# Mutating a minibinder against an AAA+ ATPase domain

The target is an AAA+ ATPase domain-containing protein from a marine sediment metagenome.

Target sequence: MSGDPLVPPRFRDATFATFDLKRNPKMESAYKSAVAMVQGKLDLLFLYGPPGLGKTHLACAVVNGSGNRALFWEVPEFLAWLRLFFSKEMGAEQVEQIVGRYTSDTFLLVLDDLGAHNPTAWAEEQLYRILNGRYNNGAATLITANVDIERIDPRIRSRFRSGKVICEGVDLR

Starting binder: SELRSLYFAFSVIFELRALNPLAGERPIRFYQLTADRYSPAGQRMIRKLSEAIESGDAEEFERLRQ

All structures and binding effects here come from computation rather than measurement.

## 1. R37D

With R37D in the sequence, predicted affinity is much lower. In the starting design, R37 on the binder's second helix forms a salt bridge with the target's D105 and a hydrogen bond to its S104. Aspartate would put a negative charge opposite another, which may be why the mutant has no reliable docked position.

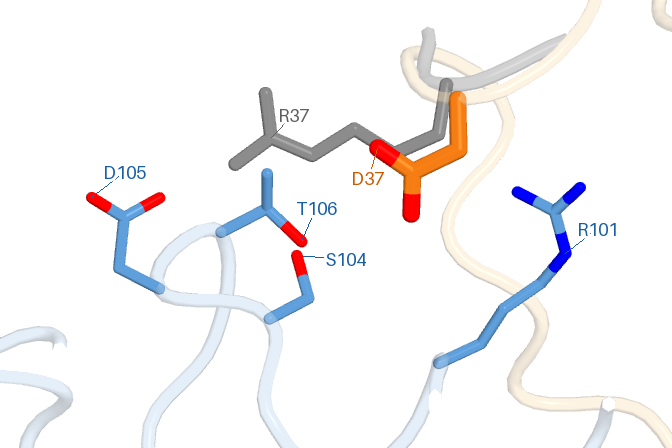
R37D overlaid on the earlier pose near target R101, S104, D105 and T106, with the old side chain gray, the new one orange and target residues blue. Only one of the repeated predictions is pictured each time, with dashes for its possible hydrogen bonds; the discussion ignores those that don't recur across predictions.

## 2. T34I

The predicted effect of T34I on binding is positive. Threonine at this second-helix position touches the target's F107, while isoleucine also reaches its R101. Trading a hydroxyl for more hydrocarbon plausibly suits the aromatic ring and the arginine's nonpolar stem. T34I joins the working design.

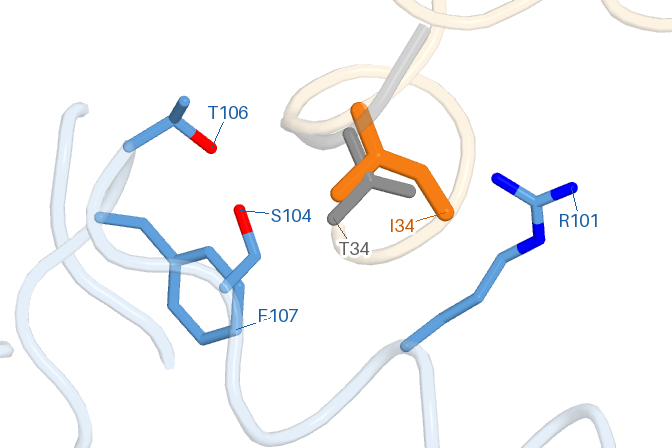
T34I with target R101, S104, T106 and F107.

## 3. E54R

The short version for E54R: likely no change in predicted binding. Position 54 lies on the binder's third helix, where neither side chain keeps up a contact with the target, so the charge reversal has little to act on. E54 stays.

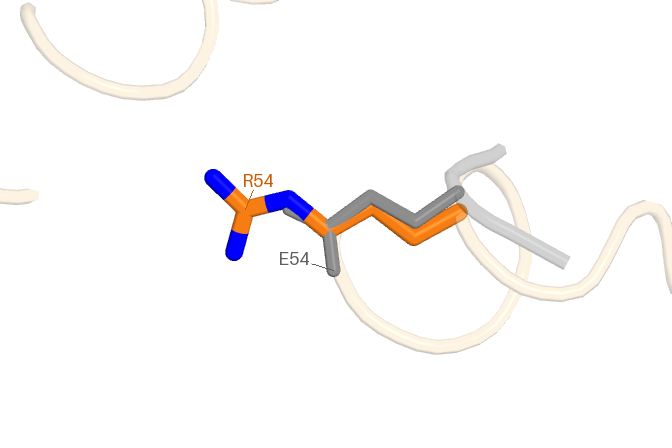
E54R, with no target residue close enough to show.

## 4. S5N

Once S5N is in place, affinity is expected to be lower. Serine and asparagine on the binder's first helix both hydrogen-bond to the target's Q94. Some second-helix contacts come and go, but they offer no clear explanation for the loss. The working design keeps S5.

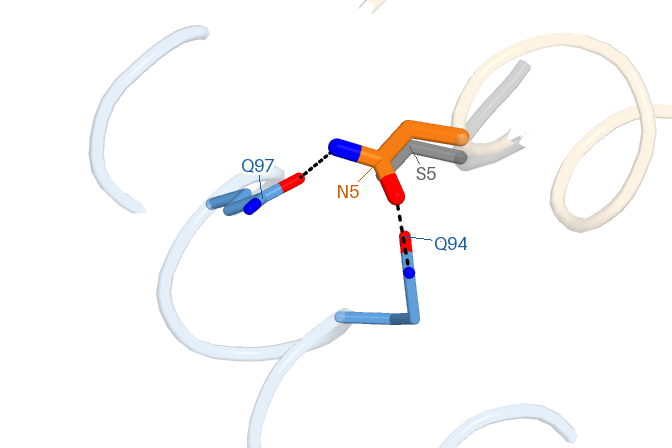
S5N with target Q94 and Q97.

## 5. Y38R

The modelled effect of Y38R on binding is strongly negative. Y38, in the loop after the binder's second helix, rests against the target's R101. The mutant finds no convincing placement, perhaps because it sets one arginine against another. It is dropped.

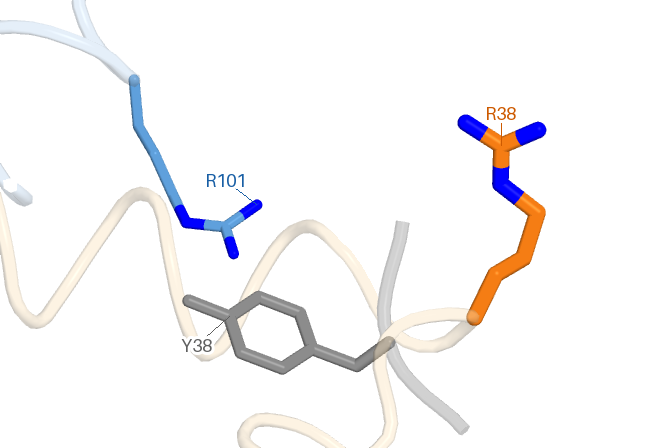
Y38R overlaid on the earlier pose beside target R101.

## 6. R37L

The short version for R37L: a prediction of much worse binding. Leucine cannot reproduce the salt bridge to the target's D105, and no dependable pose emerges. Since a neutral replacement fails just as the acidic one does, repulsion alone is an incomplete explanation, and the arginine itself seems to matter. R37 stays.

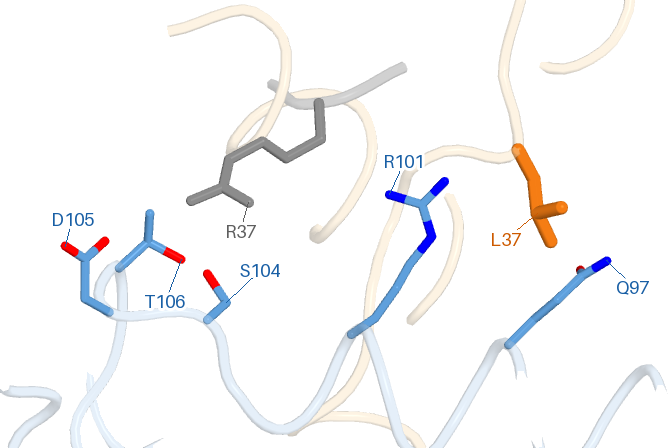
R37L overlaid on the earlier pose near target Q97, R101, S104, D105 and T106.

## 7. R26M

With R26M, computed affinity falls sharply. R26, on the binder's second helix, hydrogen-bonds to the backbone of the target's L6 and F72, pairs with its E74 and lies against its W73. Methionine keeps nonpolar contact here but makes none of the polar links. The salt bridges from binder R29 and R37 vanish too, so the damage may extend along the helix. The working design keeps R26.

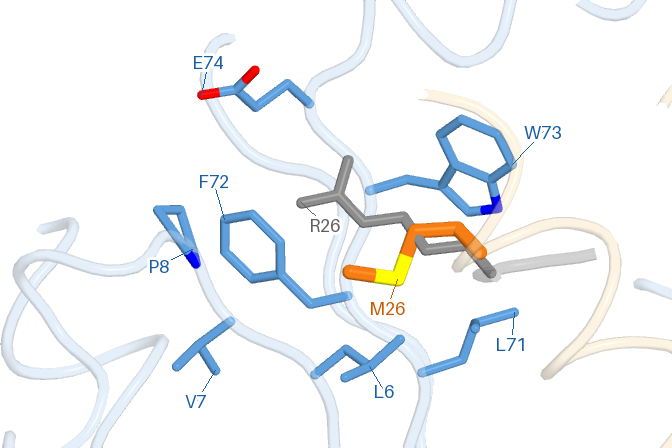
R26M with target L6, V7, P8 and L71 through E74.

## 8. P27A

The predicted effect of P27A on binding is strongly positive. Proline in the binder's second helix touches the target's W73 and W81, while alanine touches only W81. The gains appear elsewhere: binder I13 meets target W81, binder A23 meets target W73, and binder N20 hydrogen-bonds to target E77.

Proline is rigid and lacks the backbone NH used in helical hydrogen bonding, so removing it may let both helices settle around the tryptophans. P27A is carried forward alongside T34I.

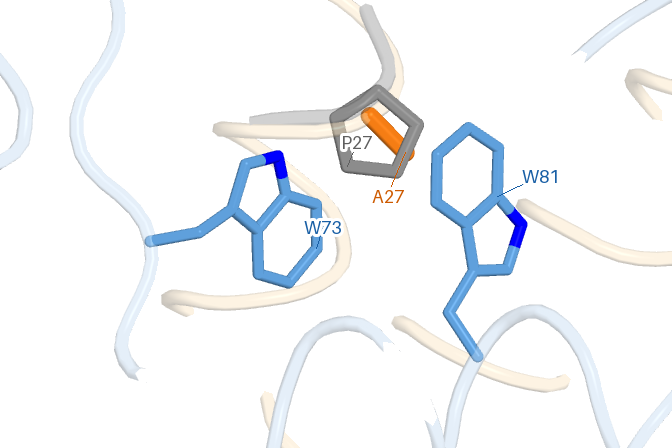
P27A with target W73 and W81.

## 9. V12E

The short version for V12E: binding is predicted to worsen. Valine on the binder's first helix nestles among the target's L84, F85 and K88. Glutamate gains a salt bridge with K88 but loses L84, and binder F30 slips away from target W81 and I98. The new ion pair apparently cannot pay for placing a charge in a greasy patch. V12 stays.

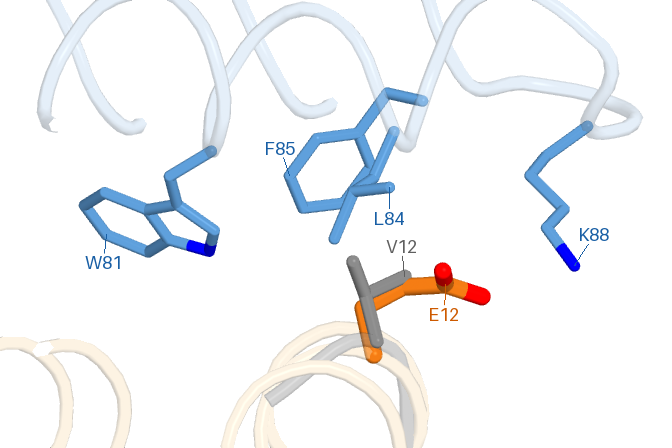
V12E with target W81, L84, F85 and K88.

## 10. R29E

Once R29E is in the sequence, predicted affinity is far lower. R29, on the binder's second helix, forms a salt bridge with the target's D4 and leans on its L6 and L71. In the mutant, the binder docks differently and glutamate holds no lasting contact. Repulsion from D4 is a plausible contributor, and the mutation is discarded.

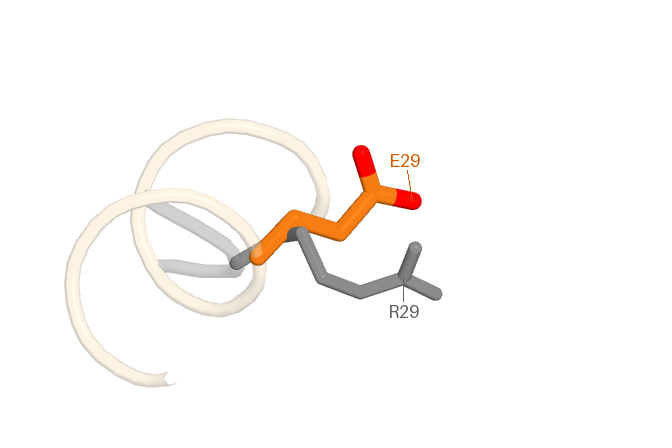
R29E, with the old binder overlaid on the new pose and no target residue close enough to show.

## 11. R29N

The computed effect of R29N on binding is negative. Short, neutral asparagine only grazes the target's D4, L6 and nearby residues, and binder L33 loses its backbone hydrogen bond to target T106. The milder penalty than with glutamate suggests that losing arginine's reach and charge is costly, and reversing the charge more so. R29 stays.

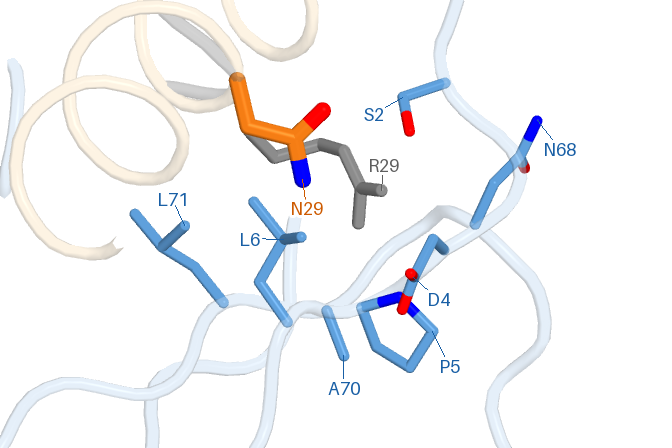
R29N with target S2, D4, P5, L6, N68, A70 and L71.

## 12. F8Y

The short version for F8Y: predicted binding is about the same. F8, on the binder's first helix, lies across the target's F85, K88, M90, G91 and Q94, while tyrosine only brushes Q94. The contacts don't explain why so little changes. The working design keeps F8.

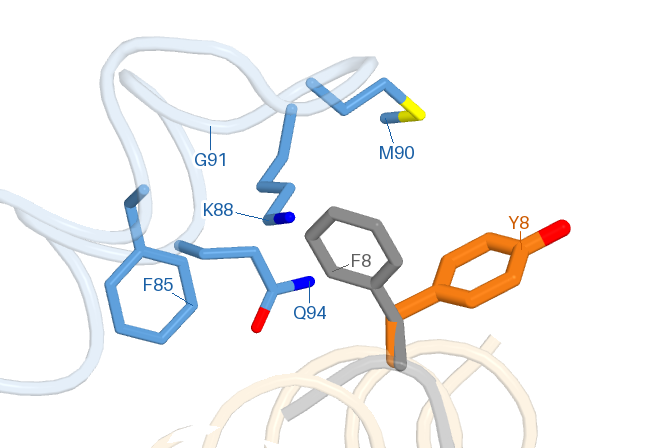
F8Y with target F85, K88, M90, G91 and Q94.

## 13. R26W

With R26W, expected affinity is essentially unchanged. Tryptophan gives up arginine's backbone hydrogen bonds and salt bridge, and instead lies against the target's P8, F72, W73 and E74. Binder L22 also reaches target P9, and binder Y31 reaches target W81.

The polar links are therefore not indispensable. A broad ring may compensate where methionine cannot, although methionine was tried before P27A, which blurs the comparison. R26 stays.

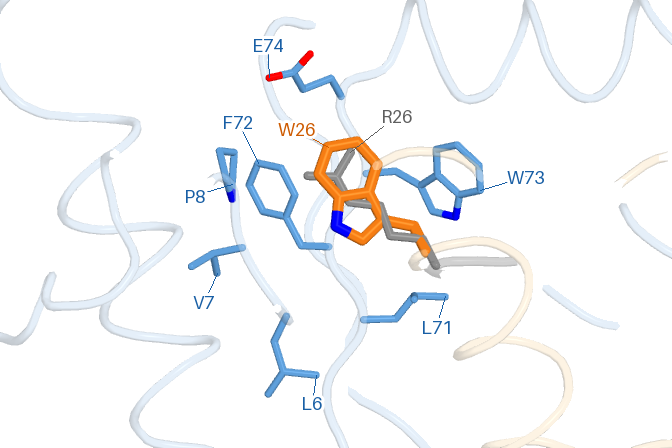
R26W with target L6, V7, P8 and L71 through E74.

## 14. L33T

The predicted effect of L33T on binding is strongly negative. Leucine on the binder's second helix fits against the target's R69 and F107, while its backbone hydrogen-bonds to target T106. The mutant has no trustworthy pose. Threonine is smaller, more polar and less at home in a helix, and any of these could contribute. L33 stays.

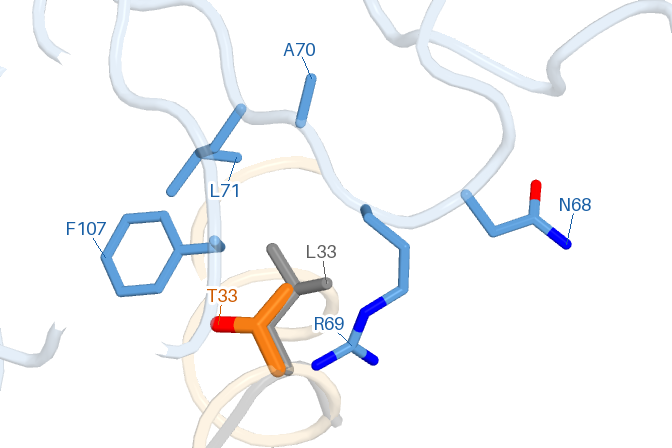
L33T overlaid on the earlier pose near target N68 through L71 and F107.

## 15. L19F

The short version for L19F: no real change in modelled binding. Leucine at the end of the binder's first helix touches the target's L84, whereas phenylalanine finds no consistent partner. That contact appears to be peripheral, and the mutation is not kept.

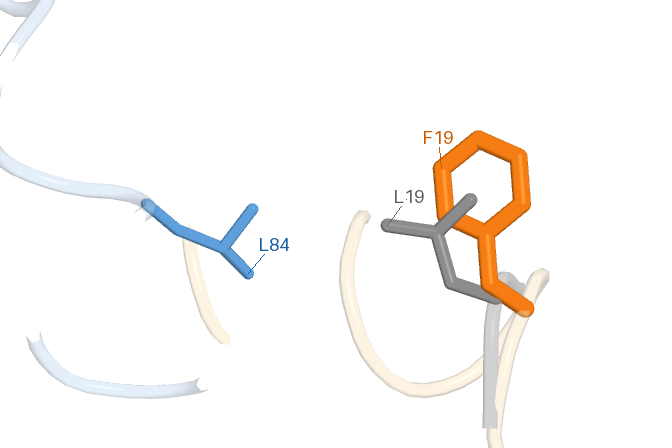
L19F beside target L84.

## 16. Y38H

Once Y38H is in place, predicted affinity holds about level. Histidine loses tyrosine's contact with the target's R101, so that contact seems dispensable. Because histidine is mostly neutral, this supports the idea that Y38R suffers from its added positive charge. Y38 stays.

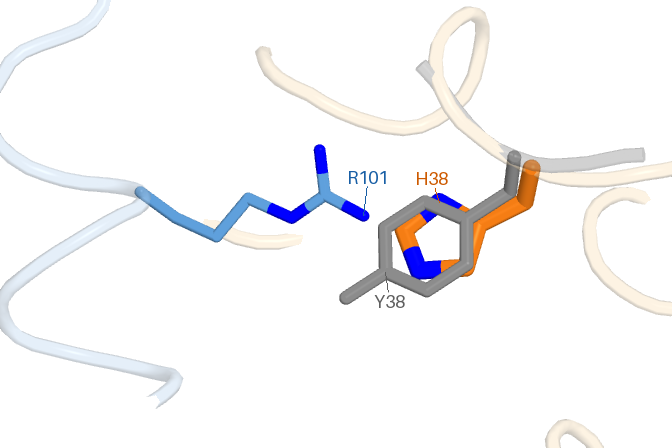
Y38H beside target R101.

## 17. A9Q

The computed effect of A9Q on binding is positive. Alanine on the binder's first helix scarcely reaches the target's F85 and Q94. Glutamine presses against both and against target I98, and hydrogen-bonds to target Q94 and Q97. It seems to fill unused space while offering an amide to polar neighbors, outweighing losses such as binder S5's hydrogen bond to Q94. A9Q enters the working design.

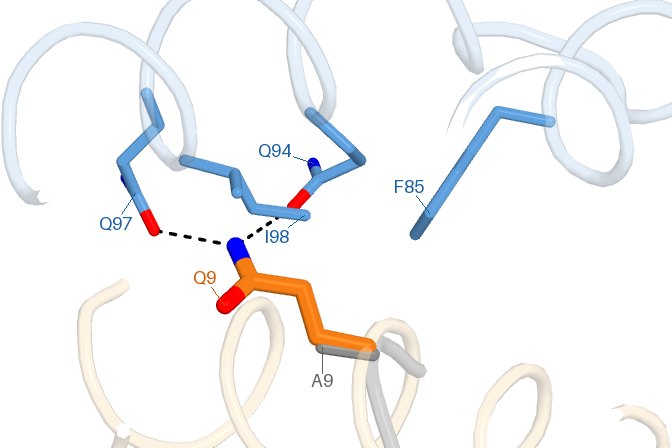
A9Q with target F85, Q94, Q97 and I98.

## 18. L33F

The short version for L33F: binding is expected to stay about the same. Phenylalanine keeps leucine's contacts and spreads to the target's M1, N68, A70 and L71. However, binder F30 loses target L71, and binder R29 trades its salt bridge with target D4 for a hydrogen bond to that residue's backbone. Gains and losses may cancel, and L33 stays.

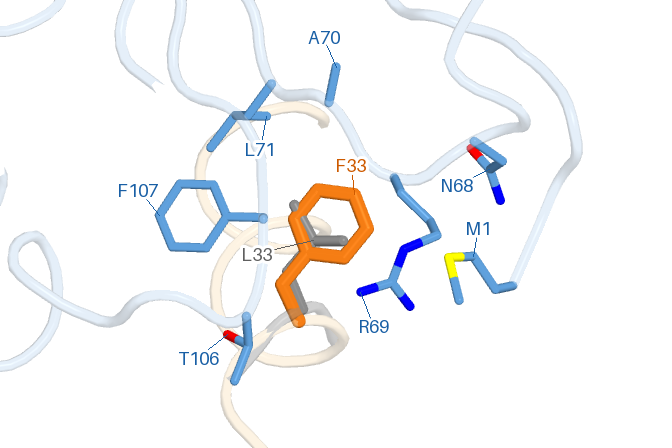
L33F with target M1, N68 through L71, T106 and F107.

## The resulting design

The best design combines T34I, P27A and A9Q, and is predicted to bind far better than the starting one.

Final binder: SELRSLYFQFSVIFELRALNPLAGERAIRFYQLIADRYSPAGQRMIRKLSEAIESGDAEEFERLRQ

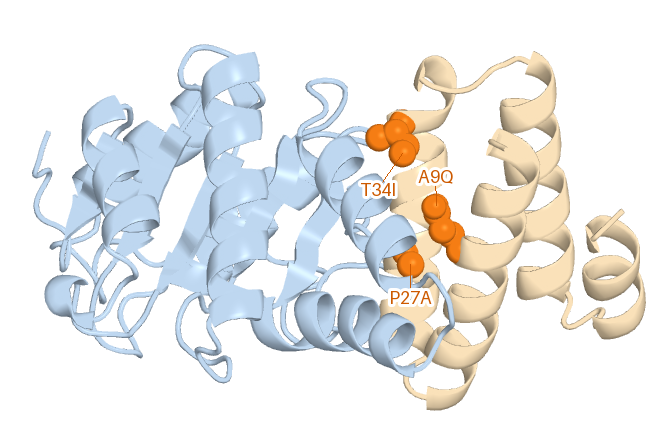
The final complex, with the target pale blue, the binder pale orange and the mutated side chains as orange spheres.

## What this target wants

The predictions favor a second helix with arginines at binder positions 29 and 37, facing the target's D4 and D105. Position 26 takes arginine or tryptophan beside the target's F72 to E74, but not methionine. Around the target's F107, they favor leucine or phenylalanine at binder position 33 and isoleucine at 34. Binder F30 also sits in this patch, though it was never mutated. Alanine is preferred to proline at 27, next to the target's W81.

On the first helix, the predictions favor nonpolar valine at 12 against the target's L84 and F85, and glutamine at 9 reaching its Q94 and Q97. Binder positions 8, 19 and 54 tolerate the replacements tried.

The changes to avoid are acidic or short neutral replacements at 29 and 37, glutamate at 12, threonine at 33, asparagine at 5, and arginine at 38 beside the target's R101.